# A nanobody against a glutaredoxin domain-containing protein

A glutamate sits in a loop of the target, just ahead of a strand, where it forms hydrogen bonds with the backbone of a nanobody. The target is a glutaredoxin domain-containing protein from Tylenchomorpha, or possibly one domain of it.

Target sequence: MGAAESKLSEKVDEKGIKKEIGECPVVIYTKSECGYCKMAKDLLEKERINYREHELGHLQREDPETYQKRVNGLVYITRHKTMPQVFICESFIGGFTELNKLAQEGKLKEEISRSNSSSIYWHHHSSFSNSC

Starting nanobody: QVQLQESGGGLVQPGGSLRLSCAASGFTFSESGMYWVRQAPEKGLEWVSVIFAFTGKTYYADSVKGRFTVSRDNAKNTLYLQMNSLKPEDAAQYYCAKNLISGLADRELVRGQGTQVTVSS

Structure prediction before any mutation:
């Protein structure tokens, strides 16, 4: 356990990913040559939602060790390997398909709050900072 | 099991102040974003505030910005809402809530039983 945890911390940047997803109400992870990543960003921009992008493709060239640690951190947190990975208010919601479903249902700009058998729609995130 | 218990509500006059508390247990409080939401009679649930777990950044509904302050004490597993300059429209049942658990399909918040805030002369 100790040796495995030491090796994991050297190969997985979970703490860095957690810090990043808390930077902004909407955070998206993307890669180079990713059609769904472009579609997700286009959708957010069409809806006039500010977001923080972490584009990882450039790291693969420039610093492959850091790239691998960050991808491992994402997979550790989300259990998903594909891009884009979209976070709203620190919660992983999925990729483009899930983001688009929220937009089509009119829920993307709302906070949703309910702990029982039904969903509650929040009013829009207009009070969130747009300075991501 | 997740438990959230709100307290600190009561009756105040317009312009008064209250401080709400939310005692949390059954989860890693320091890693969870925490919310305040409220419900007035004949209205749906309204988001009030959020405080993020990993950065401590705070966000507020426009209706309360500048008057309400959310904070947390991770050592005490407690969330707070300081409410100043209270108005009649702030009267509601106030709930603290834990952020949504990750899921590709379903998103929901876990909340406590609430605490009543009444604002009247």

All structures and effects on binding described here are computed, not measured. Numbering runs sequentially along each chain and follows no antibody scheme.

That glutamate, E90, meets A53 and F54 of the binder's CDR2 loop, which also covers the end of a target helix around K18, G22 and E23. The binder's CDR3 reaches target F92, E98 and R114.

## CDR3 and CDR1 beside the target strand

Round 1 makes the mutation N99→Y in CDR3, where the asparagine only grazes target S91. The modelled interaction is essentially unchanged, and the starting design stays. In a shifted pose, the tyrosine lies against target R114 and hydrogen-bonds to it, apparently for no net gain.

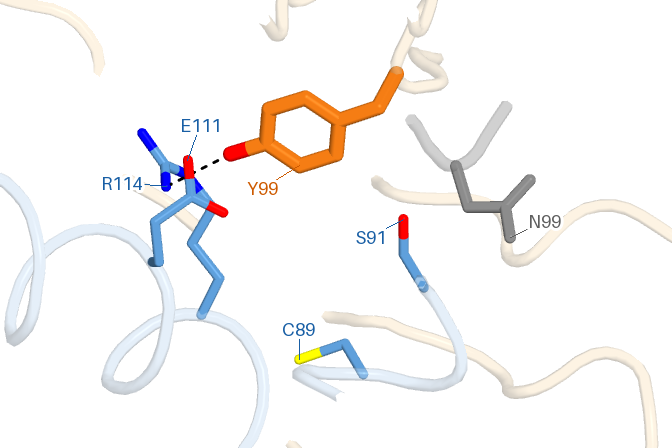
N99→Y near target S91 and R114, with the old side chain gray, the new one orange and target residues blue. These views use one predicted model apiece and draw its polar contacts as dashes; some don't hold up in repeat predictions, and the text doesn't count them.

Binder L104 rests against target F92 and E98, and round 2 tests L104→P. The modelled interaction becomes far weaker, so leucine stays. No reliable pose emerges, but proline probably gives up leucine's nonpolar reach while constraining the loop.

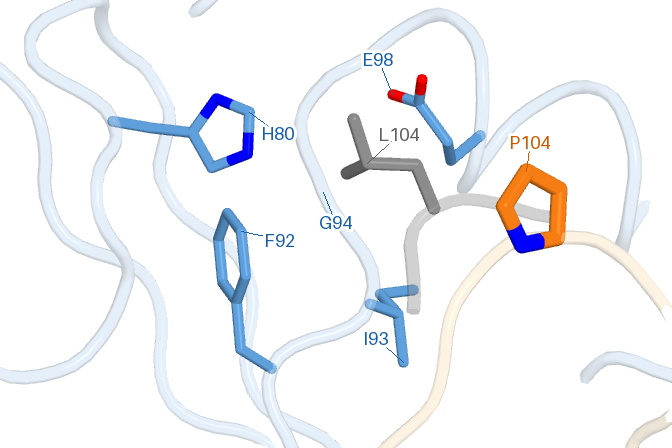
L104→P overlaid on the earlier pose, with target H80, F92 and E98.

Round 3 introduces G33→P in CDR1, where glycine makes only faint contact with target E90. The modelled interaction gets stronger, making this the best design so far. Proline merely brushes target C89, E90 and S91, but the pose shifts: binder T55 meets target K19, and binder K65 hydrogen-bonds to target S127. The benefit may come from a stiffer loop more than from direct contact.

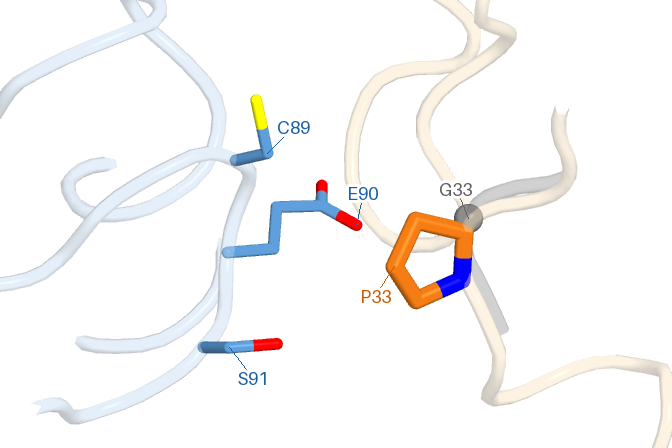
G33→P beside target C89, E90 and S91.

## Around the helix end and the glutamate loop

In round 4, Y59→L replaces a CDR2 ring that lies against target P25 and F128. The result is a much weaker modelled interaction. Leucine reaches the same partners, but the binder moves, and its K57 and K65 lose their hydrogen bonds to target E23 and S127. The broad ring may help set the binder's angle of approach.

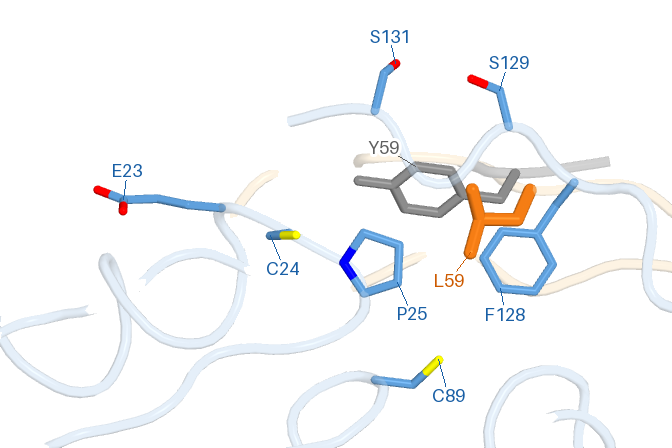
Y59→L among target E23, P25 and F128.

Round 5 tries F54→S, removing a ring that contacts target K18, I21 and E90. The modelled interaction weakens. Serine keeps the backbone bond to E90 and adds hydrogen bonds to E90 and the K18 backbone, while contacts with target K19, I93 and S127 disappear as the pose shifts. The new polar bonds seem not to repay the lost packing.

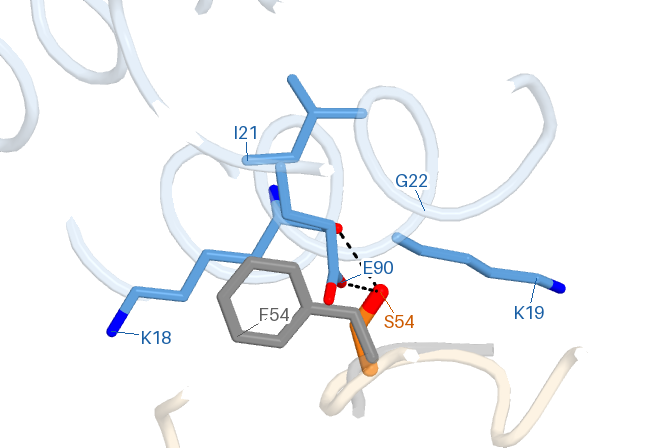
F54→S with target K18, I21 and E90.

The same ring, lying over target K18, I21 and E90, gives way to an acid in round 6, F54→D. Here the modelled interaction is far weaker, and the binder cannot be placed with confidence. Aspartate probably compounds the loss of packing by bringing a negative charge close to E90.

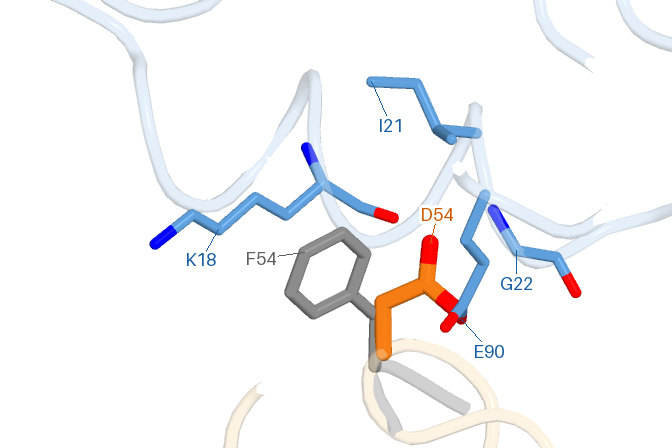
F54→D overlaid on the earlier pose, with target K18, I21 and E90.

Round 7 makes P33→N, exchanging the proline that skims target C89, E90 and S91. This greatly weakens the modelled interaction and leaves the pose uncertain. Such light contacts do not explain the loss, which suggests that position 33 acts through loop shape.

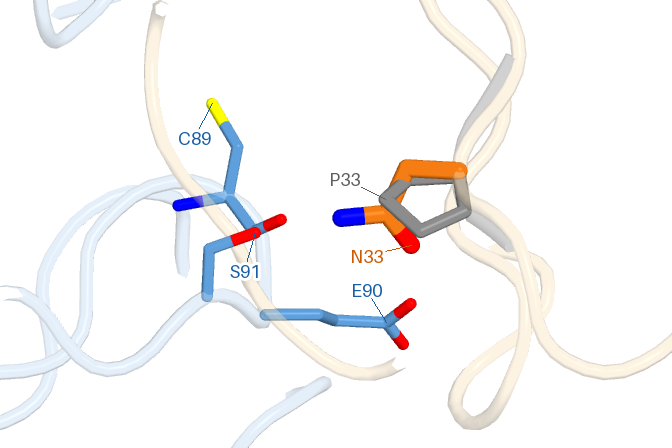
P33→N overlaid on the earlier pose, beside target C89, E90 and S91.

Binder K57 lies along target E23 and hydrogen-bonds to its backbone. With K57→Y in round 8, the modelled interaction turns far weaker. There is no dependable structure to inspect, but a rigid, neutral ring plausibly cannot replace a flexible, positive side chain beside this glutamate.

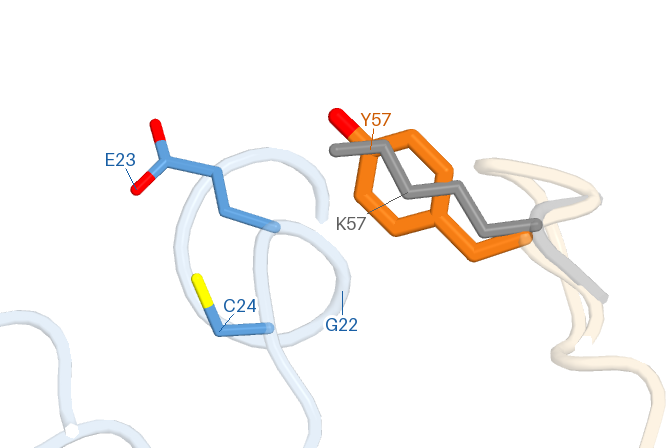
K57→Y overlaid on the earlier pose, with target G22, E23 and C24.

Round 9 applies F52→D to a ring nestled among target G22, C24, P25, C89 and E90. A far weaker modelled interaction follows, with no settled pose. Aspartate would probably leave this largely nonpolar patch poorly covered and repel E90.

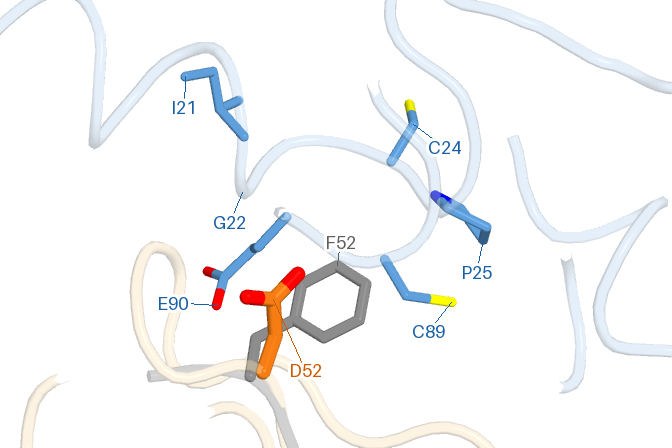
F52→D overlaid on the earlier pose, among target C24, P25, C89 and E90.

Round 10 combines F54→Y/K57→S, changing the ring on target K18, I21 and E90 and the lysine on target E23. The modelled interaction gets weaker. Tyrosine preserves the ring's contacts, whereas serine loses E23 and scarcely reaches target G22. The shifted pose also breaks the bond from binder K65 to target S127. Losing the lysine is the likelier cause, though this pair alone cannot establish it.

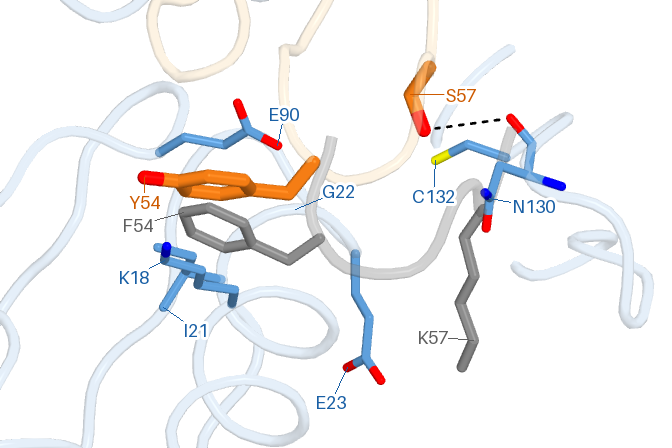
F54→Y/K57→S with target K18, G22, E23 and E90.

In round 11, F54→K/N99→Y alters the same ring together with the asparagine that now rests on target R114. The modelled interaction is much weaker, and no trustworthy pose results. Loss of the ring would fit the earlier results at position 54, although the two effects are not separated here.

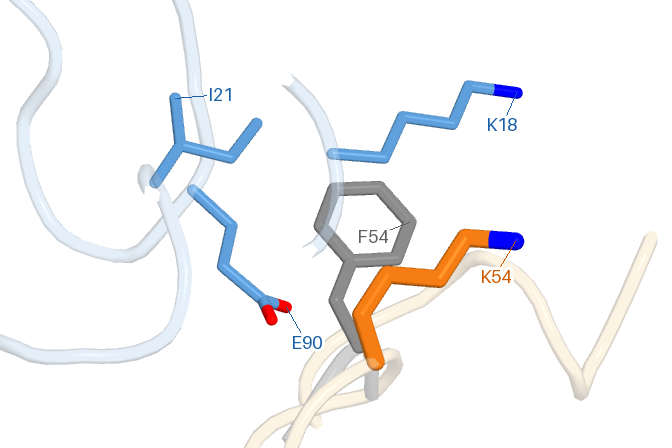
F54→K beside target K18, I21 and E90.

Round 12 tests F54→Y alone, adding a hydroxyl to the ring on target K18, I21 and E90. The modelled interaction strengthens, and Y54 joins P33 in the best design so far. The ring keeps its partners, while a shift in pose gives binder T55 a backbone hydrogen bond to E90 and costs binder K65 its bond to target S127. Better seating of CDR2 may explain the gain. Since round 10 differs from this design only by K57→S, that mutation accounts for the earlier loss.

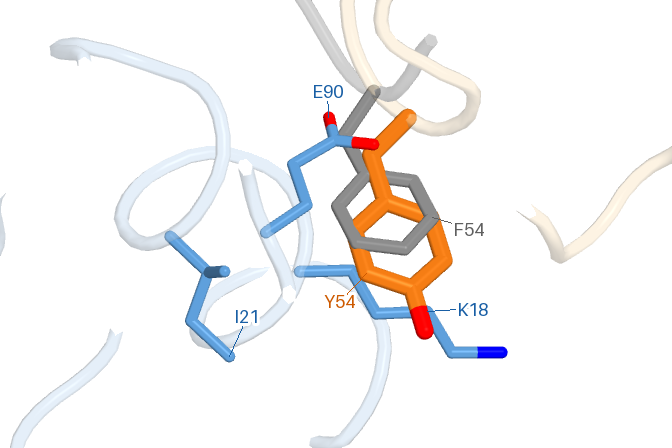
F54→Y beside target K18, I21 and E90.

## The CDR3 flank and the CDR2 centre

Round 13 makes N99→Y/R107→Y. At this stage binder N99 hydrogen-bonds to target S91 and R114, while binder R107 touches target I93 and forms a salt bridge with target E111. The modelled interaction grows stronger, and both mutations are carried forward.

Y99 now lies against target I120 and W122 and hydrogen-bonds to the backbone of target Y121. Y107 covers target I93 and I120 and hydrogen-bonds to the I93 backbone. In the adjusted pose, binder W47 and Y59 gain contact with target F128, and Y59 with target S131. Tyrosine seems suited to this mix of nonpolar side chains and accessible backbone. N99→Y made little difference in the starting design, but R107→Y is untested alone, so the credit belongs to the pair.

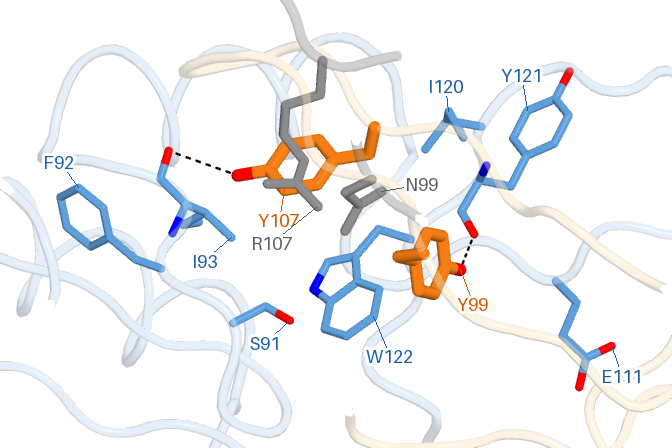
N99→Y/R107→Y among target I93, I120, Y121 and W122.

Round 14 pairs F52→N/I101→L, replacing the ring on the patch around target P25 and C89 and an isoleucine against target S91. The modelled interaction weakens sharply, with no credible placement of the binder. A small polar residue probably covers the patch poorly, as in round 9, but the CDR3 mutation may contribute.

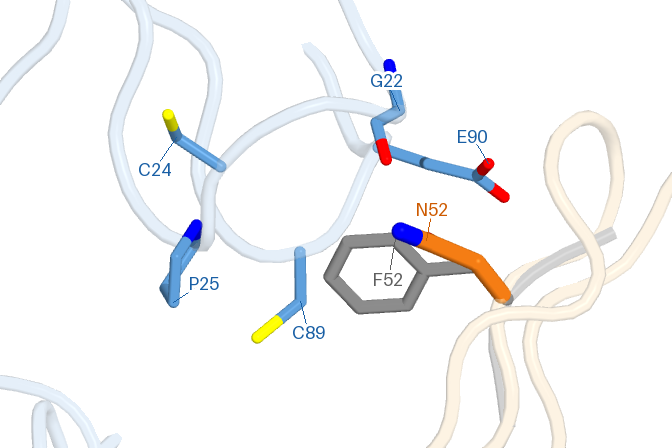
F52→N overlaid on the earlier pose, with target C24, P25, C89 and E90.

Binder L109 is by now only in glancing contact with target S118 and I120. Round 15 enlarges it with L109→F, and the modelled interaction becomes far weaker. The pose is unresolved, and leucine's sparse contacts offer no clear explanation.

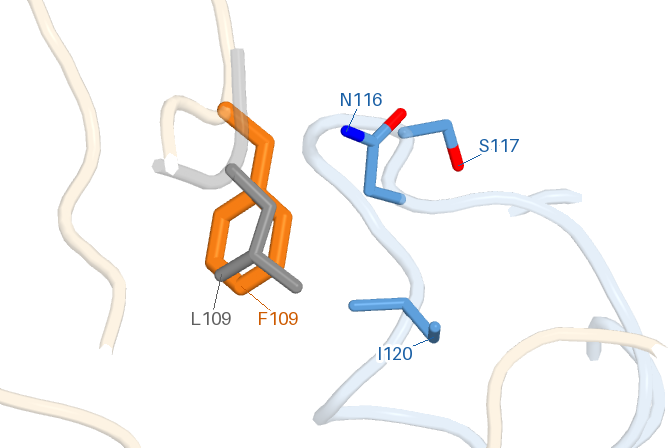
L109→F near target N116, S117 and I120.

Round 16 introduces F52→L/T55→S. The ring covers the patch around target P25 and C89, while the threonine touches target K19 and G22 and hydrogen-bonds to G22 and E90. The modelled interaction comes out much weaker, without a reliable pose. Both replacements are chemically conservative but smaller, so lost packing is plausible, though neither can be singled out.

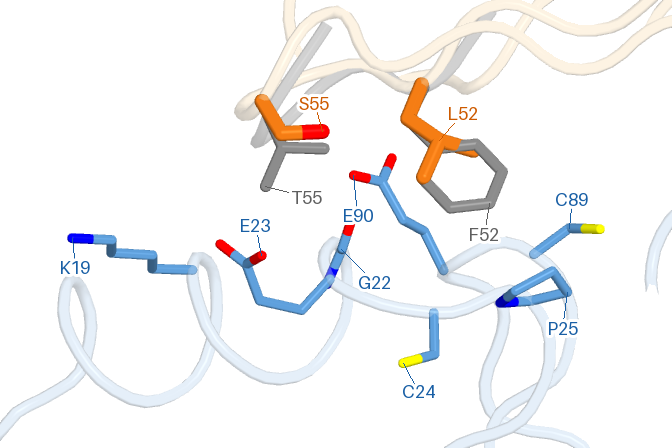
F52→L/T55→S overlaid on the earlier pose, with target K19, G22, P25 and E90.

## The whole interface

The best design overall comes from round 13 and carries G33→P/F54→Y/N99→Y/R107→Y. Its modelled interaction is far stronger than that of the starting design, and its interface is predicted with confidence.

Final nanobody: QVQLQESGGGLVQPGGSLRLSCAASGFTFSESPMYWVRQAPEKGLEWVSVIFAYTGKTYYADSVKGRFTVSRDNAKNTLYLQMNSLKPEDAAQYYCAKYLISGLADYELVRGQGTQVTVSS

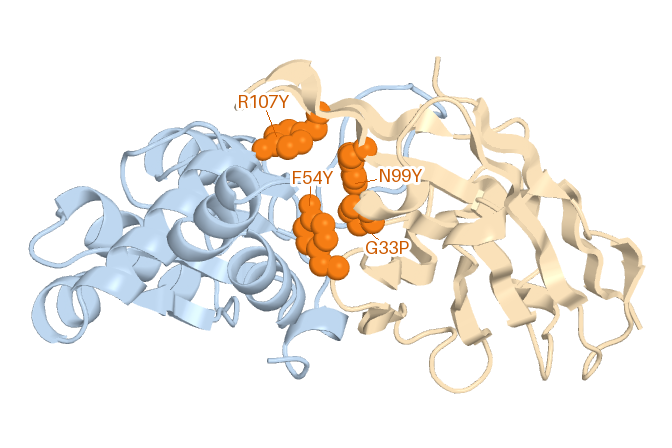
The final complex, with the target pale blue, the binder pale orange and side chains that differ from the start as orange spheres.

The predictions favor a binder whose CDR2 offers backbone hydrogen bonds to target E90 and aromatic rings to the surface nearby. That means phenylalanine at 52 over target P25 and C89, tyrosine at 54 along target K18, and tyrosine at 59 against target P25 and F128. They also favor lysine at 57, which forms a salt bridge with target E23 in the final model, and proline at 33, probably for loop shape. In CDR3, they favor leucine at 104 against target F92, and paired tyrosines at 99 and 107 that pack around target I120 while bonding to the target's backbone.

The changes to avoid, on these predictions, are small or charged replacements for the CDR2 rings, serine or tyrosine at 57, asparagine at 33, proline at 104 and phenylalanine at 109.